Student: The target is a SnoaL-like domain-containing protein.

Target sequence: MKDIPEVVSAYFDADQANDVDALNHIFSESAIVEDDGSLYRGIVEIRTWLLAMKEKYQYSLEIIDISNTDHISTVLTQGSGNFPNSPVKLNFQFTLENDKVVKLRIY

Starting minibinder sequence: LNADLTPEEREIFENALSVFRILYRTIGFRPSGDVKVAFSSIYPYFIEEEAKVLKRVAEKVSKALN

Predicted structure:
């Protein structure tokens, strides 16, 4: 029922803790985050994006459900924070390779 | 601008420029003050080892601008 890949669980733990060191072990060197039509490539940009979004919205995420297919884990979340129409449901779609995240798409 | 930067320092300088670009795009951050003050504002986006290098970069760039 809640069979979350270890690296995906680590992402949400790092997000909650604002743990930029942990992000180095979660994302591959050339990983991409796509959020609201913007791309963030590589660990420097990705951790900057995460910390900037935390500062802007002071959000928290609650995992609602997970769907695993092949190398893709899609996590349905509820995000709460300082933004209009909070809370909101967001999908975190992780593309995994060699136990690392190579792409994260949030929609 | 050419400061006397090692390859490691050049990489960290380029990363700092990326951080400023993203912060401007996402939260509207506009650095103010001299270059050392501006660079110090982004230390939280770097891990400790990188921030030490960034501090050296800020010193070198500051000297090159004077």
């Amino acid at each position: 029922m809640k069979d979350i890949p270890e690296v995906v669980s680590a992402y949400f733990d790092a997000d909650q803790a604002n743990d930029v060191d942990a992000l180095n072990h979660i994302f591959s060197e050339s990983a991409i985050v796509e959020d609201d039509g913007s791309l963030y490539r590589g660990i420097v940009e990705i951790r900057t994006w995460l910390l900037a979004m935390k500062e802007k919205y002071q959000y928290s995420l609650e995992i609602i459900d997970i769907s695993n297919t092949d190398h893709i884990s899609t996590v349905l979340t509820q995000g709460s924070g300082n933004f209009p129409n909070s809370p909101v449901k967001l999908n975190f779609q992780f593309t995994l390779e060699n136990d690392k995240v190579v792409k994260l798409r949030i929609y | 601008l050419n400061a006397d930067l090692t390859p490691e320092e050049r990489e960290i300088f380029e990363n700092a420029l990326s951080v400023f670009r993203i912060l401007y795009r996402t939260i509207g951050f506009r650095p103010s003050g001299d270059v050392k003050v501006a660079f110090s504002s982004i230390y939280p986006y770097f891990i400790e080892e990188e921030a030490k290098v960034l501090k050296r970069v800020a010193e070198k760039v500051s000297k090159a601008l004077n």

Tutor: All the structures and outcomes we discuss are computed predictions, plausible but unconfirmed by measurement.

Student: Is binding tighter or looser after I22G in the binder?

Tutor: Looser, by prediction. Ile22, in the binder's first helix, rests against the target's Tyr40, Glu45 and Thr48, and the variant has no reliable bound position. Glycine removes that side chain and tends to destabilize helices, either of which could explain the loss. The starting design remains the current lead.

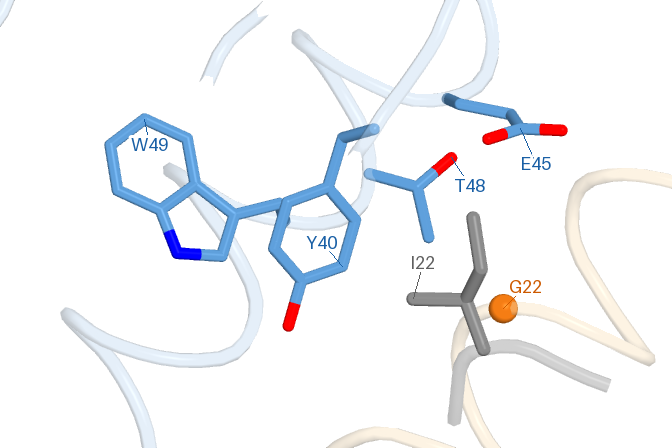
Binder substitution I22G near target Tyr40, Glu45, Thr48 and Trp49, with the old side chain gray, the new residue orange and target residues blue. Throughout, dashed lines are the polar contacts of just the one model drawn; the discussion ignores those that don't recur across predictions.

Student: Tell me if S18H+I22R+I27R compromises binding.

Tutor: Yes, predicted binding is severely compromised. In the current lead, Ser18 grazes target Glu45, Ile22 lies alongside, and Ile27 meets target Ala52 and Lys56. The variant cannot be placed with confidence. Arginines may suit these nonpolar contacts poorly, but this trial cannot single out one substitution.

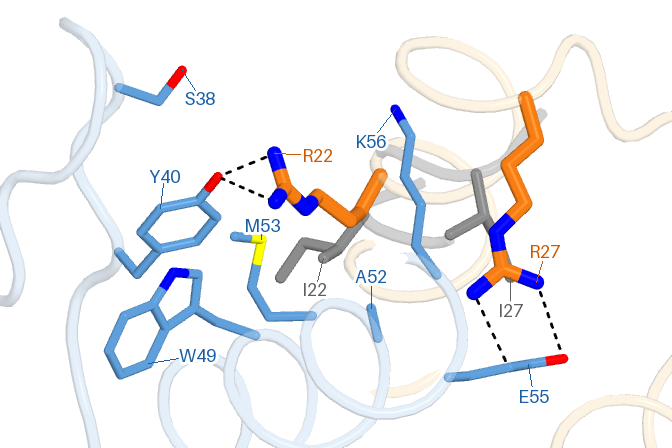
Binder substitutions I22R and I27R near target Tyr40, Trp49, Ala52, Met53 and Lys56.

Student: Is L23R a neutral change as far as binding goes?

Tutor: No, it's predicted to be highly detrimental. Leu23, also in the first helix, leans on target Thr48, and no convincing complex emerges with arginine. A long, charged side chain is probably hard to accommodate against the target's helix.

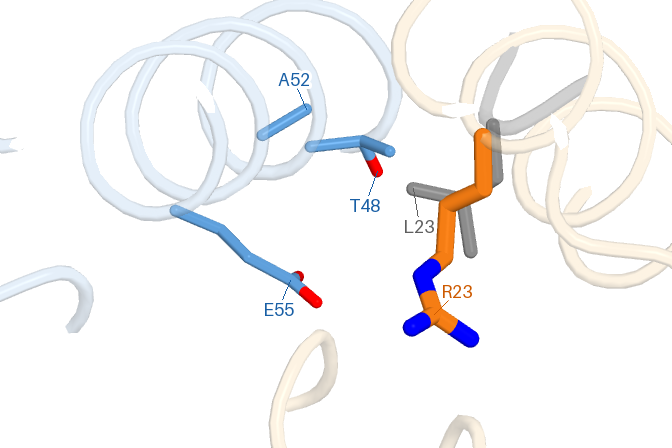
Binder substitution L23R beside target Thr48, Ala52 and Glu55.

Student: Would the L23Y variant hurt the binder's grip on the target?

Tutor: Yes, it's expected to weaken binding, though less than arginine does. The binder's placement is again uncertain. Tyrosine keeps some of leucine's nonpolar character, but its ring may be too bulky beside target Thr48.

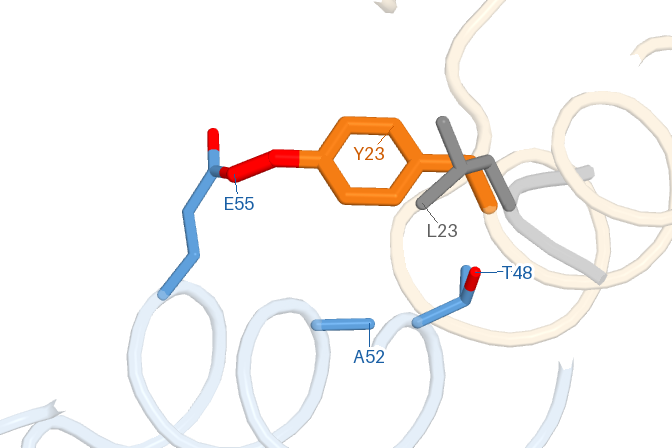
Binder substitution L23Y beside target Thr48, Ala52 and Glu55.

Student: Tighter or looser binding after N15H+I22V+T26I?

Tutor: Tighter, as modelled, so this becomes the current lead. His15 keeps asparagine's contact with target Val44, and Val22 keeps isoleucine's partners. Thr26 touches target Met53, whereas Ile26 also reaches Tyr40, Trp49 and Ala52, retaining the backbone hydrogen bond to target Lys56. Fuller coverage of that hydrophobic patch is a plausible cause, although the three substitutions come together.

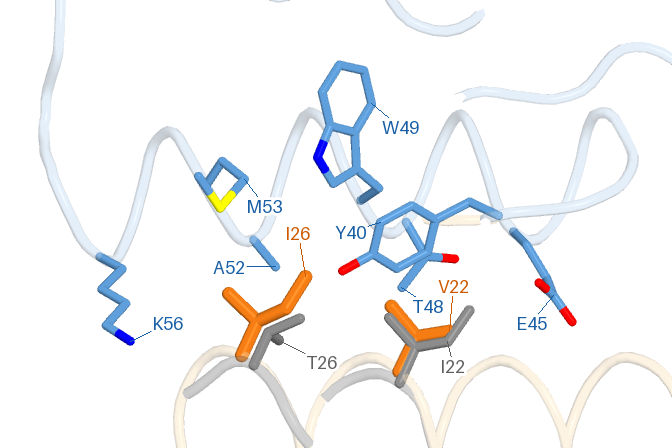
Binder substitutions T26I and I22V among target Tyr40, Glu45, Thr48, Trp49, Ala52 and Met53.

Student: Tell me if I26Q compromises binding.

Tutor: Yes, computed binding falls sharply. Gln26 keeps the backbone hydrogen bond to target Lys56 and both touches and hydrogen-bonds to target Tyr40, but it leaves Trp49, Ala52 and Met53. The new polar bond apparently cannot repay the lost hydrophobic packing.

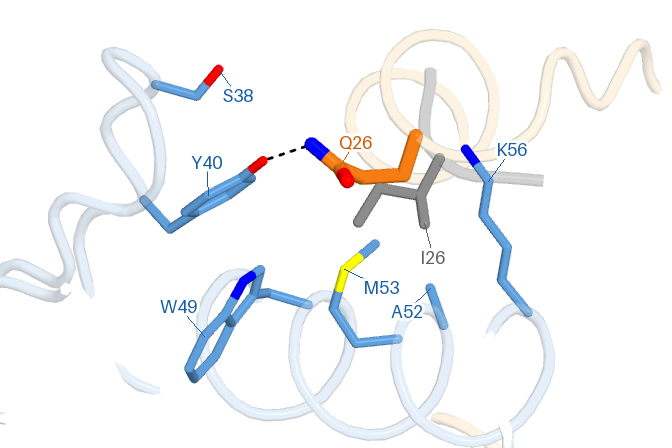
Binder substitution I26Q among target Tyr40, Trp49, Ala52, Met53 and Lys56.

Student: Is F46N neutral for binding?

Tutor: No, the prediction is strongly unfavorable. Phe46 sits in a binder loop and only brushes target Arg47, yet the variant has no dependable docked arrangement. So faint a contact doesn't explain the loss; perhaps the ring supports the loop's shape.

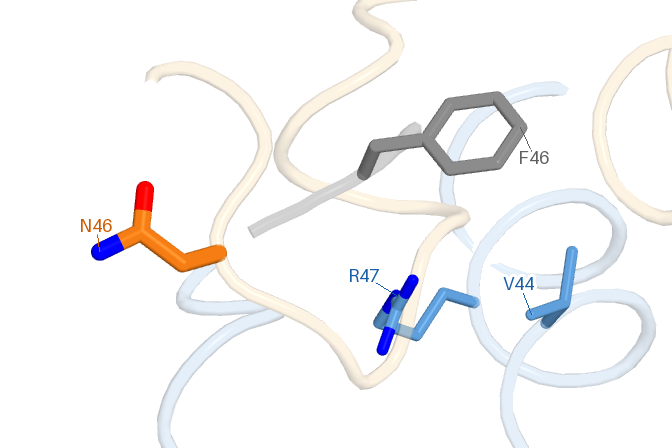
Binder substitution F46N, laid onto the earlier design's pose, near target Val44 and Arg47.

Student: Would V22I hurt the binder's grip?

Tutor: No, it's predicted to improve it, and we carry it forward. Ile22 meets the same target residues as valine, Tyr40, Glu45 and Thr48, and binder Ser18 gains a hydrogen bond to Glu45. The extra carbon probably fills the space better. The current lead now differs from the start only by N15H+T26I, so its advantage lies within that pair.

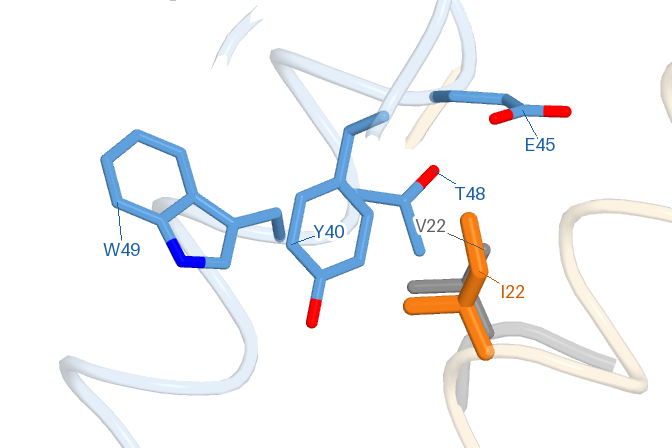
Binder substitution V22I beside target Tyr40, Glu45, Thr48 and Trp49.

Student: Tighter or looser after L23T?

Tutor: Neither, really, in the prediction, so the current lead keeps leucine. Thr23 only skims target Thr48, and binder Phe46 loses a contact it now has with target Val44. Position 23 seems to tolerate a compact side chain more readily than a large one.

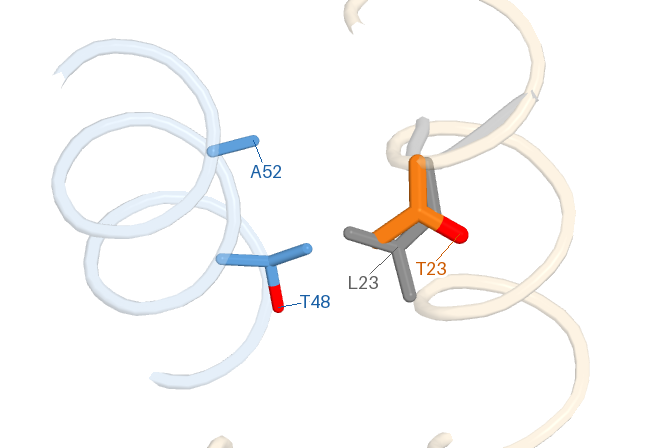
Binder substitution L23T beside target Thr48 and Ala52.

Student: Tell me whether I22H compromises binding.

Tutor: Yes, modelled binding is much weaker. His22 still touches target Tyr40 and Glu45, even hydrogen-bonding to the latter, but loses Thr48. Binder Ser18 also stops packing against Glu45, and Ile26 against target Trp49 and Lys56. The flat, polar ring seems to disturb the fit along the helix.

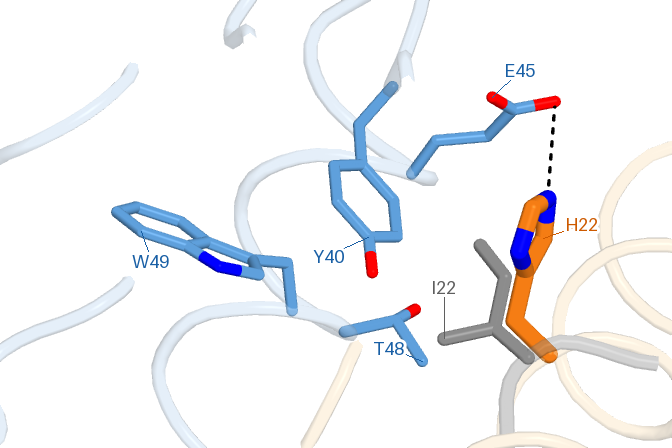
Binder substitution I22H beside target Tyr40, Glu45, Thr48 and Trp49.

Student: Is I22F+R25Y+Y45H a neutral change?

Tutor: No, it's predicted to be very damaging. Besides replacing Ile22, it removes Arg25, which hydrogen-bonds to target Ser38. It also replaces Tyr45 in the binder's second helix, which lies against target Thr48 and Leu51 and makes a backbone hydrogen bond to Arg47. With three substitutions and no trustworthy bound structure, the blame cannot be divided.

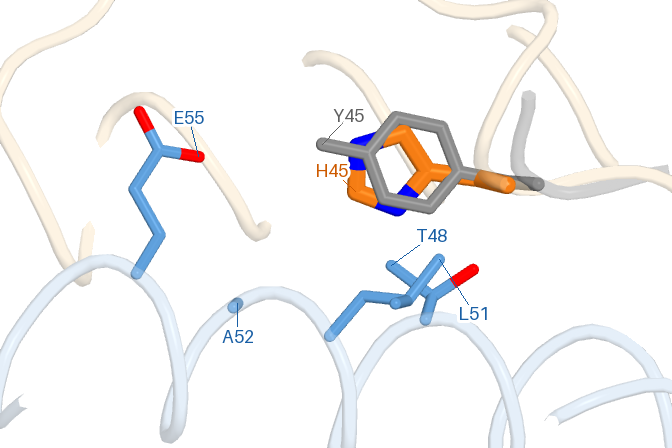
Binder substitution Y45H near target Thr48, Leu51, Ala52 and Glu55.

Student: Would H15R hurt the grip on the target?

Tutor: No, binding is expected to hold steady, and the current lead keeps histidine. His15 rests on target Val44, which arginine hardly reaches. Meanwhile, target Arg47 loses its salt bridge with binder Glu50 and gains a backbone hydrogen bond with binder Pro44. These shifts may roughly cancel.

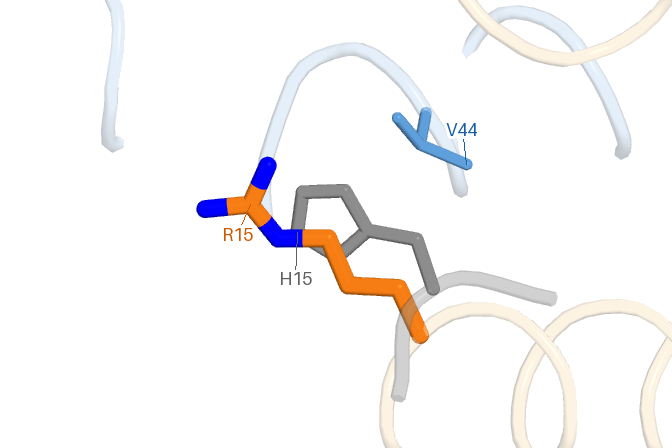
Binder substitution H15R beside target Val44.

Student: Tighter or looser binding after I26F?

Tutor: Far looser, according to the prediction. Phe26 still contacts target Trp49, Ala52, Met53 and Lys56, but the backbone hydrogen bond to Lys56 disappears, and binder Ile27 leaves target Ala52. The larger ring may push this end of the helix away, suggesting that shape matters as well as hydrophobicity.

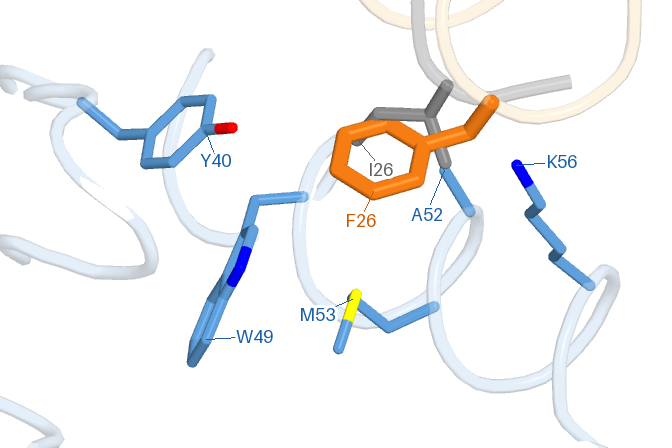
Binder substitution I26F among target Tyr40, Trp49, Ala52, Met53 and Lys56.

Student: Tell me if L23P compromises binding.

Tutor: Yes, predicted binding suffers badly, and the binder finds no clear position on the target. Threonine loosens the contact with target Thr48 at little cost, so the likelier problem is the backbone. Proline lacks the amide hydrogen that helical bonding needs and may kink the first helix.

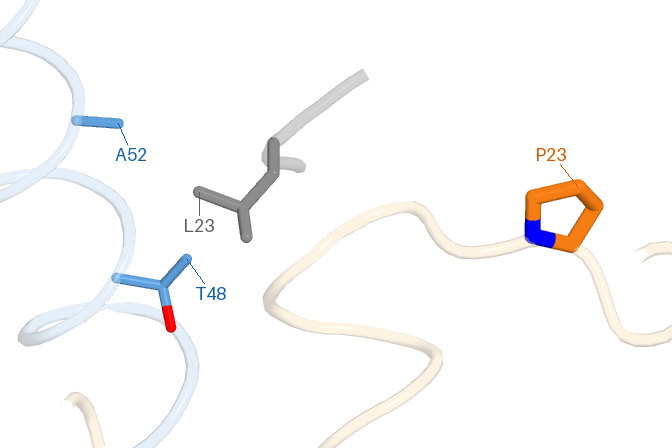
Binder substitution L23P, laid onto the earlier design's pose, near target Thr48 and Ala52.

Student: Is F46D neutral as far as binding goes?

Tutor: No, the computed loss is large. In the current lead, Phe46 nestles against target Val44; with aspartate, the binding geometry is unresolved. An acid might seem suited to nearby target Arg47, but aspartate and asparagine both fare poorly, suggesting that this loop needs a large nonpolar side chain.

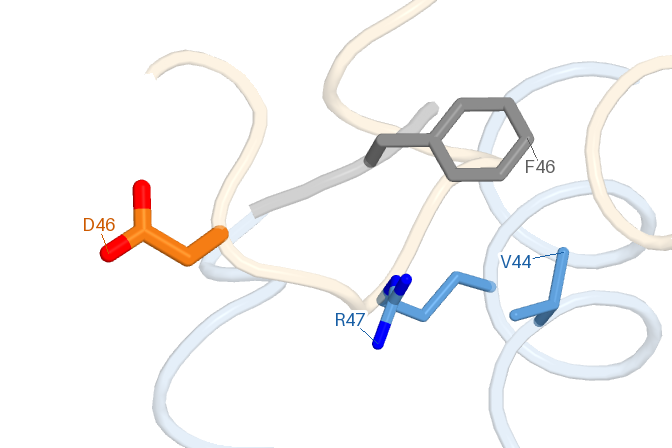
Binder substitution F46D, laid onto the earlier design's pose, near target Val44 and Arg47.

Student: Would the A51R variant hurt the binder's grip?

Tutor: No, it's predicted to improve it, and this becomes the current lead. Position 51 is in the binder's third helix, where neither alanine nor arginine makes a lasting contact with the target. The contacts therefore don't explain the gain.

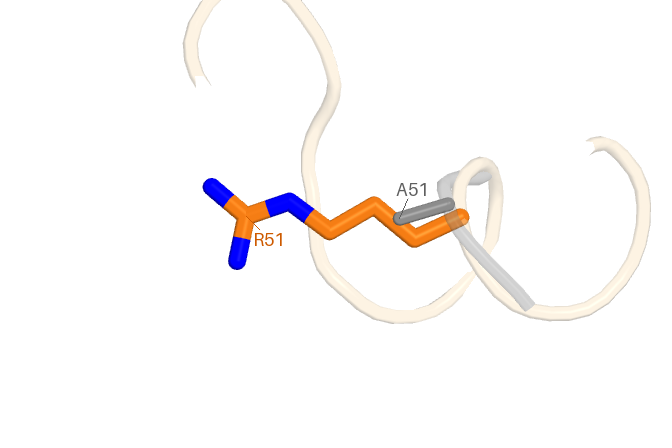
Binder substitution A51R, with no target residue close enough to be drawn.

Student: Which design ranks best overall?

Tutor: That one, carrying N15H+T26I+A51R. Its predicted binding is far better than the starting design's, and its interface is modelled with confidence.

Final sequence: LNADLTPEEREIFEHALSVFRILYRIIGFRPSGDVKVAFSSIYPYFIEEERKVLKRVAEKVSKALN

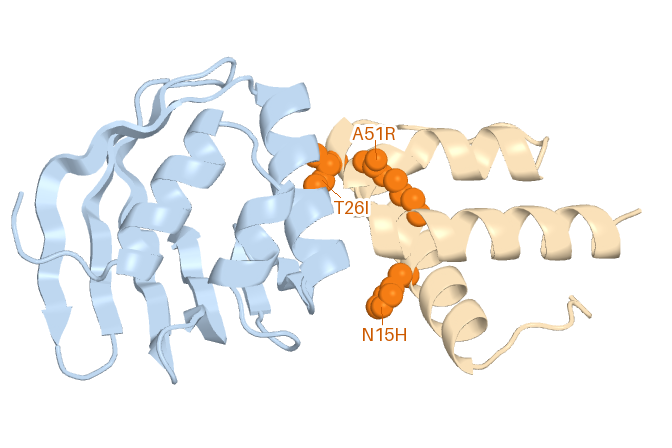
The whole final complex, with the target pale blue, the binder pale orange and the side chains from N15H+T26I+A51R as orange spheres.

Student: What does this target want from a binder?

Tutor: The predictions favor a helix with closely fitting, branched nonpolar side chains. Binder Ile22 covers target Tyr40, Glu45 and Thr48, while Ile26 covers the patch around target Trp49, Ala52 and Met53 and makes a backbone hydrogen bond to Lys56. Binder Val19 and Leu23 meet target Thr48, with threonine tolerated at 23.

Around that core, the favored design keeps Phe46 against target Val44, Tyr45 against target Thr48 and Leu51, and polar links from Ser18 to target Glu45 and from Glu50 to target Arg47. Histidine and arginine serve about equally at binder position 15, and arginine is preferred to alanine at 51 for unclear reasons.

In the binder, the predictions disfavor glycine or histidine at 22, glutamine or phenylalanine at 26, arginine, tyrosine or proline at 23, and small polar or acidic residues at 46. At both 22 and 26, they favor snug hydrophobic packing over a new hydrogen bond gained at its expense.